Substitutions in a minibinder against a Venturia But2 domain protein

The starting design was a 69-residue helical minibinder, lying across strands and loops of its target, the ubiquitin 3 binding protein But2 C-terminal domain-containing protein from Venturia. All structures and outcomes here come from a structural model, so they are plausible predictions that no experiment has checked.

Target sequence: MKQSFFASVCLLLAAAEAQQVFYPSLIIPIASDQPNQAFGTQTSGTIKWTQANAASTEIVFDNLPAGGTKCRLNFVLNKNGPWNLDVKSPQPWQFGIYNIIGGYVGQQDTWNKHPLVTNLVANVTLSAVGAQIRADVSEHTVPCAGGKAQYMLQSYPRPFTFSWFELNDVPAGNQNGITFVIQ

Starting binder sequence: MSESDLTGAGLRSPDPEVRRAVLQFNKELLADKPEKLESLAEFLASIDNPDVKKEIDEIIAEIRRRLAQ

This is the structural model for those sequences.
Amino acid sequence: MKQSFFASVCLLLAAAEAQQVFYPSLIIPIASDQPNQAFGTQTSGTIKWTQANAASTEIVFDNLPAGGTKCRLNFVLNKNGPWNLDVKSPQPWQFGIYNIIGGYVGQQDTWNKHPLVTNLVANVTLSAVGAQIRADVSEHTVPCAGGKAQYMLQSYPRPFTFSWFELNDVPAGNQNGITFVIQ
Amino acid sequence: MSESDLTGAGLRSPDPEVRRAVLQFNKELLADKPEKLESLAEFLASIDNPDVKKEIDEIIAEIRRRLAQ
């Protein structure tokens, strides 16, 4: 019994190591069935691939500090957060996080006109864990250059429909969605 | 499977009082941020899940009443 308590305390102390968590400044859906519609920034994101249409979401982090040693992306599905996943999609339930180059993400971006999406940065897997859905982000790092960081969240070319309402960590433990983490 | 969509774990509870409490929590979290509260209502309206439809519709109605004040 004592070792289980000490192990729990040690894990909590390790989890309390300083890290900085940053939330998106822009969340911009783009949709193939409205290919010239500029939705602008929203409070929610959509990632979809169906026989009829697709949707992706541009994410921008602004005002990132420079000088971090290890930077990564995280995605959290909060047990009480607003999100939706179509279970008719074949497992595994997954989407990719991709780099954006060649321009800045902006409020006028559309399916037909947005900066270039390039290499995969990370994979996000959604899986059933009892009554909950857990999001797990693949091992990766991203540059800690500071300033602006831009990503496309996009389905693979297989059936998938997922949306979420982005919440920060106020109150503590309320985070739902994507973050940029500096350690 | 007759229910096609999954939502947050609290919204998938078999207990409708738990489902309502989760929706109430999210509504109150945004109570002083009317643009975000409106966005929450729009997001909830987009959920096509018959198992939670009643609770979602009730919360959307409450949000819209608050925004009309």
């Amino acid at each position: 019994m004592k070792q289980s308590f000490f192990a729990s305390v040690c894990l909590l102390l390790a989890a309390a190591e300083a890290q900085q968590v940053f939330y998106p400044s822009l969340i911009i859906p783009i949709a193939s069935d409205q290919p010239n519609q500029a939705f602008g920034t929203q409070t929610s994101g959509t990632i979809k691939w169906t026989q009829a249409n697709a949707a992706s979401t541009e994410i921008v982090f602004d005002n990132l500090p420079a000088g971090g040693t290890k930077c990564r992306l995280n995605f959290v599905l909060n047990k009480n957060g607003p999100w939706n996943l179509d279970v008719k999609s074949p497992q595994p339930w997954q989407f990719g996080i991709y780099n954006i180059i060649g321009g800045y993400v902006g409020q006028q971006d559309t399916w037909n006109k947005h900066p270039l999406v390039t290499n995969l940065v990370a994979n996000v897997t959604l899986s059933a864990v009892g009554a909950q859905i857990r999001a797990d982000v693949s091992e990766h790092t991203v540059p800690c250059a500071g300033g602006k960081a831009q990503y496309m969240l996009q389905s693979y070319p297989r059936p998938f429909t997922f949306s979420w309402f982005e919440l920060n960590d106020v109150p503590a433990g309320n985070q739902n969605g994507i973050t940029f983490v500096i350690q | 499977m007759s229910e096609s969509d999954l939502t947050g774990a609290g919204l998938r509870s078999p207990d409708p009082e738990v489902r309502r409490a989760v929706l109430q929590f999210n509504k109150e979290l945004l109570a002083d941020k009317p643009e975000k509260l409106e966005s929450l209502a729009e997001f909830l309206a987009s959920i096509d899940n018959p198992d939670v439809k009643k609770e979602i519709d009730e919360i959307i109605a409450e949000i819209r009443r608050r925004l009309a004040q």

The binder's first helix rested L6 against target V87 and I133. From the second helix, N26 hydrogen-bonded to the backbone of target N80, L29 touched target L167 and P171, and L30 met target F165. The third helix brought S39, L40 and F43 to that same phenylalanine, and I47, in the following loop, lay against target N84. This design was the first running best.

The first variant, F43L, was predicted to bind worse. Binder F43 had nestled among target S44, P82, W83, S163, W164 and F165, and with leucine the model found no reliable placement for the binder. Leucine is hydrophobic too, but probably could not cover that surface as a broad, flat ring did.

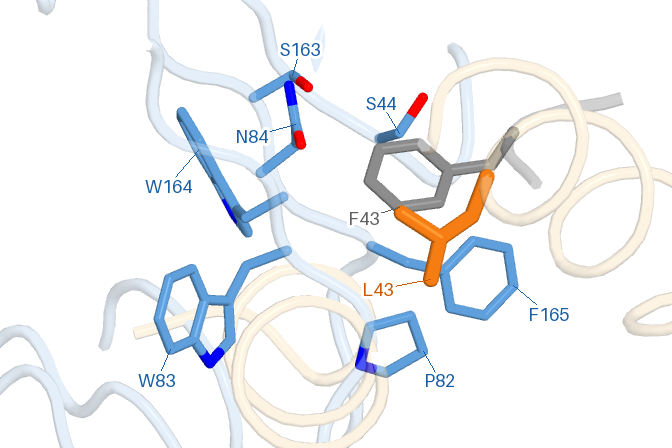
F43L laid onto the earlier pose near target P82, W83 and F165, with the old side chain gray, the new one orange and target residues blue. These views use one predicted model apiece and draw its polar contacts as dashes; the text counts only contacts that most of the models share.

With A9R, R12N and L40F together, the modelled interface improved greatly. In the first helix, A9 had only grazed the target, whereas R9 hydrogen-bonded to the backbone of target G130. In the next loop, R12 had lacked a lasting partner, while N12 bonded to the backbone of target L85 and touched target V87. A short amide is well suited to pairing with a strand's exposed backbone. F40 kept the leucine's partners, target P82 and F165.

The binder also shifted, and its G8 formed a backbone-to-backbone hydrogen bond with target I133, while L6 lost touch with target I133 and F43 with target W83. No single substitution could be credited, and all three were carried forward in the new running best.

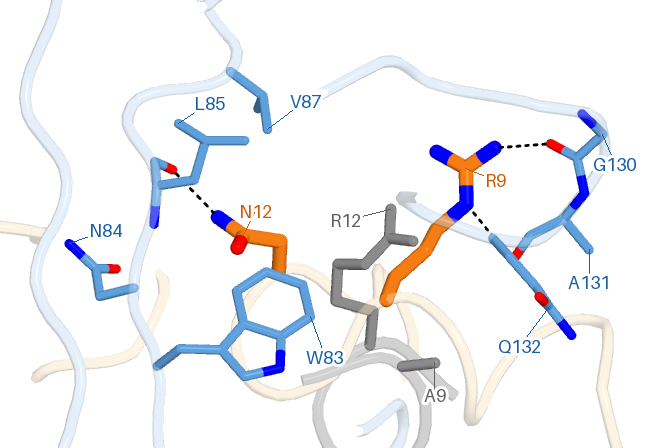
A9R and R12N, with target L85, V87 and G130 among the residues drawn.

N26D ranked far lower and left the binding mode uncertain. Binder N26 had leaned on target P82 while bonding to the backbone of target N80. Aspartate has nearly the same shape, but it is charged and its side chain cannot donate a hydrogen bond, which suggests that the neutral amide was what this loop needed.

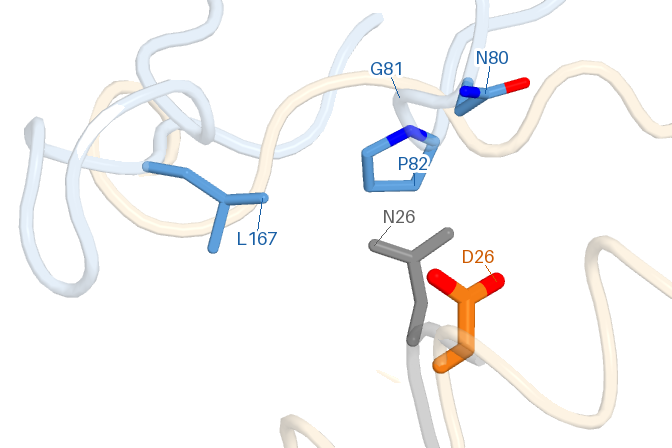
N26D laid onto the earlier pose, beside target N80, G81 and P82.

The variant combining N12L, F25L and L30T was predicted to bind far more weakly, with no dependable docking. Leucine at 12 could not reproduce the side-chain hydrogen bonding of asparagine near target L85. In the second helix, F25 had touched target N174 and L30 had touched target F165, and both were replaced by smaller residues. Any of these changes might have been responsible.

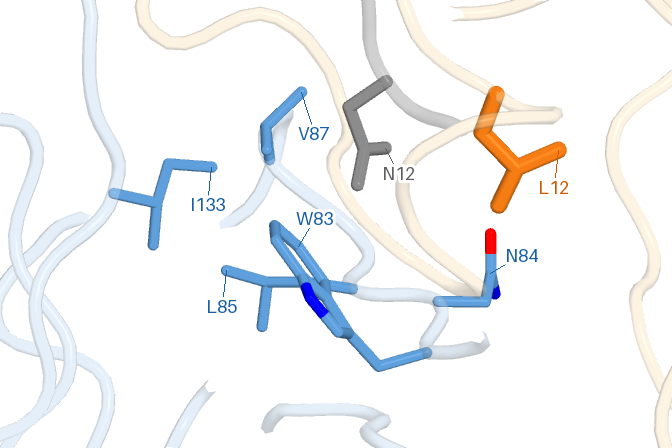
N12L laid onto the earlier pose, near target N84, L85 and V87.

F43A was predicted to be very harmful. The model could no longer place the binder with any certainty, presumably because a methyl group left empty most of the space the ring had filled between target P82, W164 and F165.

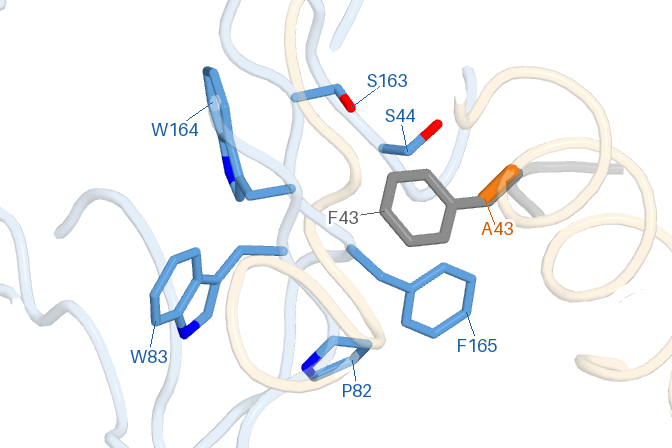
F43A laid onto the earlier pose, with target P82, W164 and F165.

I47N left the ranking about the same. The binder's isoleucine had rested against target N84, and asparagine hydrogen-bonded to that residue instead. One kind of contact seems to have compensated for the other, and the running best kept I47.

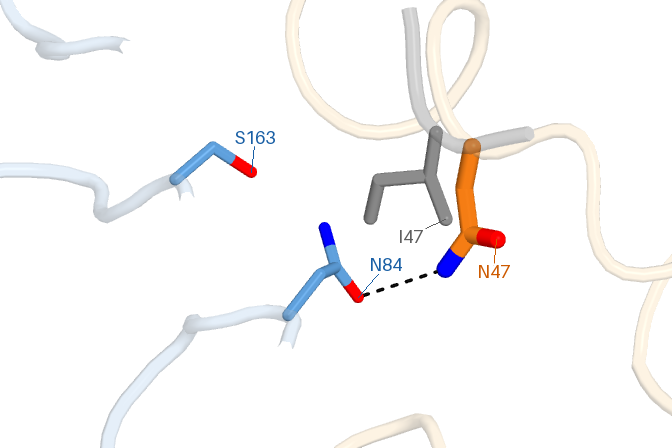
I47N beside target N84 and S163.

Under D5F, N12I and N26H, the modelled interface deteriorated sharply, and no trustworthy arrangement emerged. Binder D5, in the first helix, had made no regular contact, but the asparagines had bonded to the backbone at target L85 and N80. Isoleucine has no polar side-chain group and histidine places its donors differently, so losing those bonds was a plausible cause, although the three effects could not be separated.

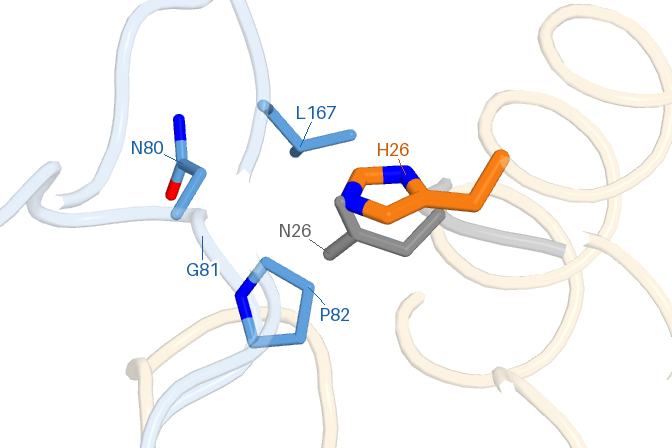
N26H with target N80, G81, P82 and L167.

F43L, now made in the running best that carried R9, N12 and F40, ranked far lower. Once more the binder's position became uncertain without the ring against target P82, W164 and F165. The added hydrogen bonds elsewhere apparently could not make up for it.

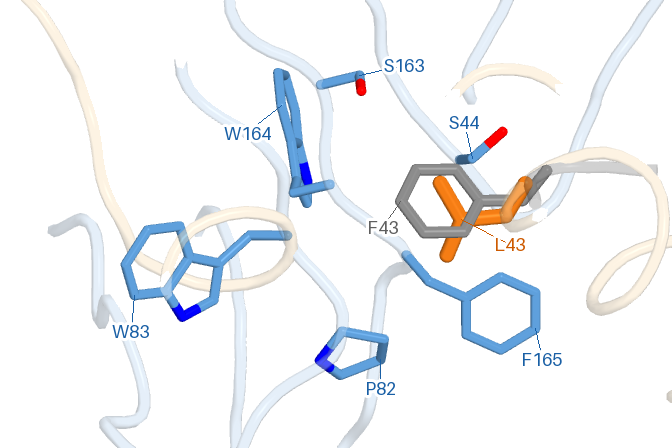
F43L laid onto the earlier pose, among target S44, P82, W164 and F165.

The combination of G8V, R9L and L11H was predicted to bind much worse. Binder V8 touched target A131 and Q132, but the glycine's backbone bond to target I133 was gone. L9 lay against target W83, Q132 and I133, giving up the arginine's bond to target G130. In the loop, where L11 had only brushed target W83, histidine bonded to that residue's backbone and to target N84. Binder F43 regained target W83, while N12 lost target V87.

The new contacts did not add up to a better design. Perhaps glycine had allowed a close approach to the target strand that valine obstructed, but this variant could not isolate that effect.

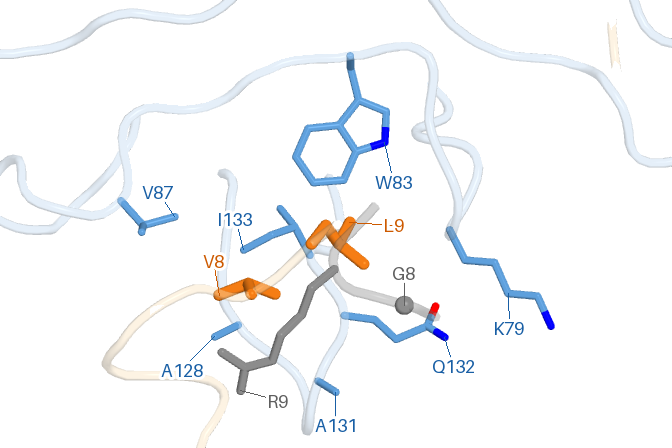
R9L and G8V near target W83, A131, Q132 and I133.

L11W, K36I and F40V together ranked far lower, with no convincing binding mode. Binder L11 and the third helix's K36 had been only marginally in contact with target W83 and F165, respectively, while F40 had sat against target P82 and F165. Tryptophan may have crowded the loop, or valine may have left a gap, and the share of each substitution remained unknown.

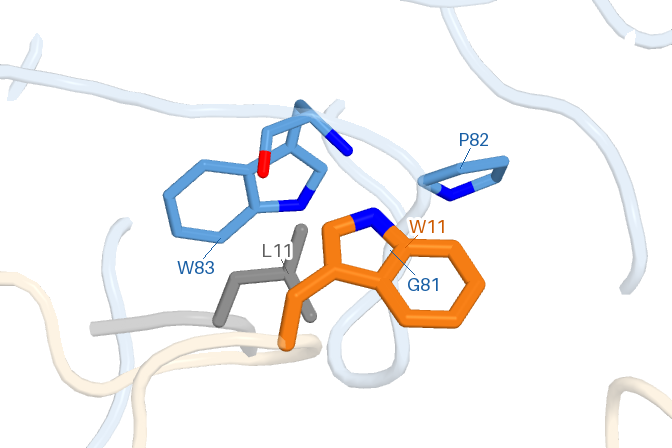
L11W with target G81, P82 and W83.

With L30A alone, the modelled interface deteriorated greatly. Alanine no longer reached target F165, and the binder moved. Its M1 met target K88, and its K33 touched target L167 and bonded to the backbone of target V170. However, N26 lost its bond to target N80 and L29 left target P171. The leucine had probably helped hold the whole second helix in place.

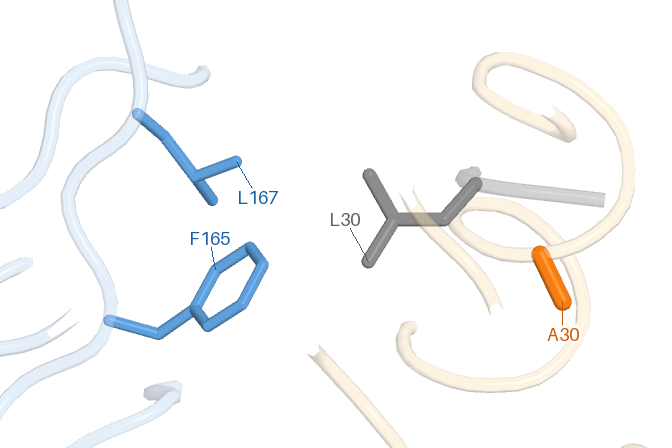
L30A beside target F165 and L167.

F25W, F43H and D51E were jointly predicted to be very harmful, leaving the binder without a well-defined position. Binder F25 had touched target N174, and D51, in a loop, had just skimmed target K88. Both residues grew, while position 43 received a smaller, more polar ring. Given the single substitutions at 43, histidine was a likely contributor, though the others could not be cleared.

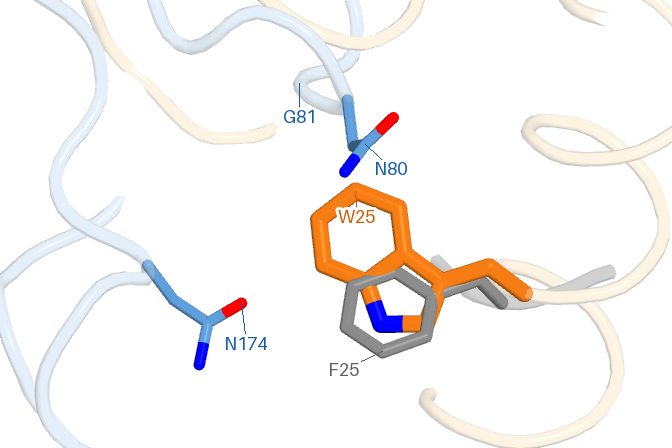
F25W laid onto the earlier pose, near target N80, G81 and N174.

F43I was predicted to bind far more weakly, and again the docking was unreliable. Like leucine, isoleucine offered a branched hydrocarbon to the patch around target P82 and F165. Hydrophobicity alone appeared insufficient there, with the size and shape of phenylalanine also mattering.

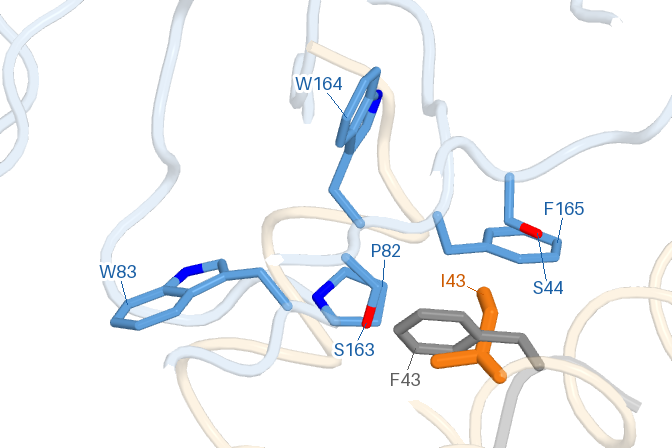
F43I laid onto the earlier pose, with target P82, S163, W164 and F165.

L11I was predicted to bind more tightly. Where the binder's leucine had scarcely reached target W83, isoleucine settled against it. Binder N12 gained a bond to the backbone of target W83 while losing target V87, and binder V22 came against target N80. Moving the branch closer to the main chain may have seated the loop more snugly without adding bulk. This variant became the running best.

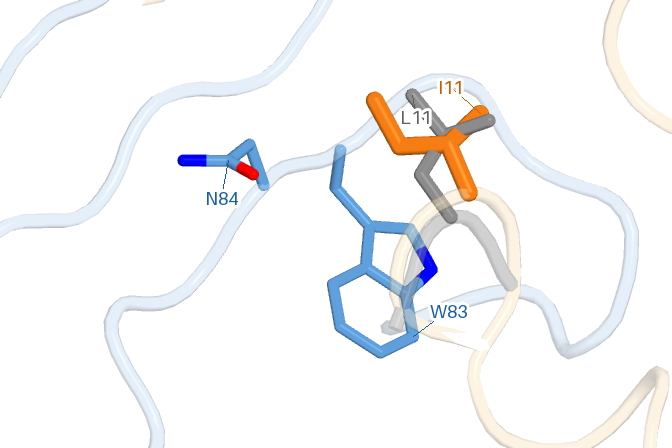
L11I beside target W83 and N84.

F25Y made no appreciable difference to the ranking. Binder F25 by now lay against target N80, and tyrosine instead hydrogen-bonded to target N174. Meanwhile N12 lost its bond to target W83 and V22 parted from target N80. Gains and losses seem to have balanced, and F25 was retained.

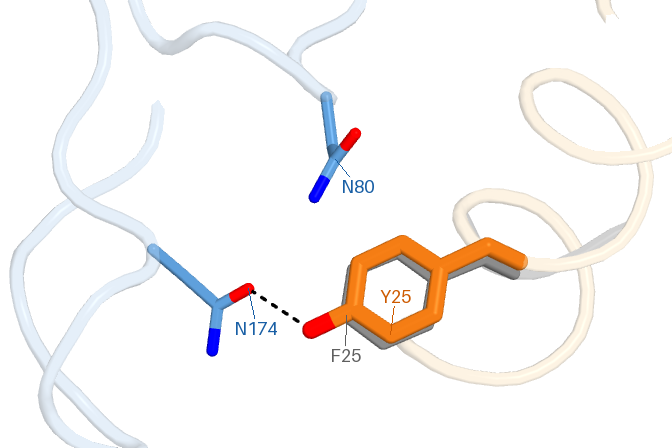
F25Y with target N80 and N174.

The best design overall therefore carried A9R, L11I, R12N and L40F, and it ranked far higher than the start.

Final binder sequence: MSESDLTGRGINSPDPEVRRAVLQFNKELLADKPEKLESFAEFLASIDNPDVKKEIDEIIAEIRRRLAQ

Its interface was modelled with confidence. Here binder R9 bonded to the backbone of target A131 and lay against target A131 and I133, while binder D51 formed a salt bridge with target K88.

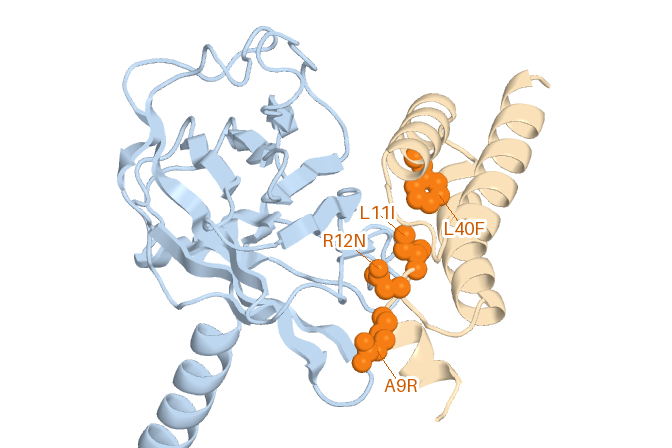
The final complex, with the target pale blue, the binder pale orange and the side chains that differ from the start as orange spheres.

For this target, the predictions favored a hydrophobic core around target P82 and F165, with phenylalanine at binder position 43 and leucine at 30. Around that core, they favored hydrogen bonds to the target's backbone, from asparagine at 26 to target N80 and from isoleucine-flanked N12 to target W83 and L85, with that isoleucine, I11, itself against the tryptophan. G8, R9, N12 and F40 belonged to the preferred arrangement, although none was tested alone.

Position 47 tolerated asparagine and position 25 tolerated tyrosine, but their new hydrogen bonds brought no predicted gain. The changes to avoid were an aliphatic residue at 43, a shortened side chain at 30, and an acid in place of the amide at 26.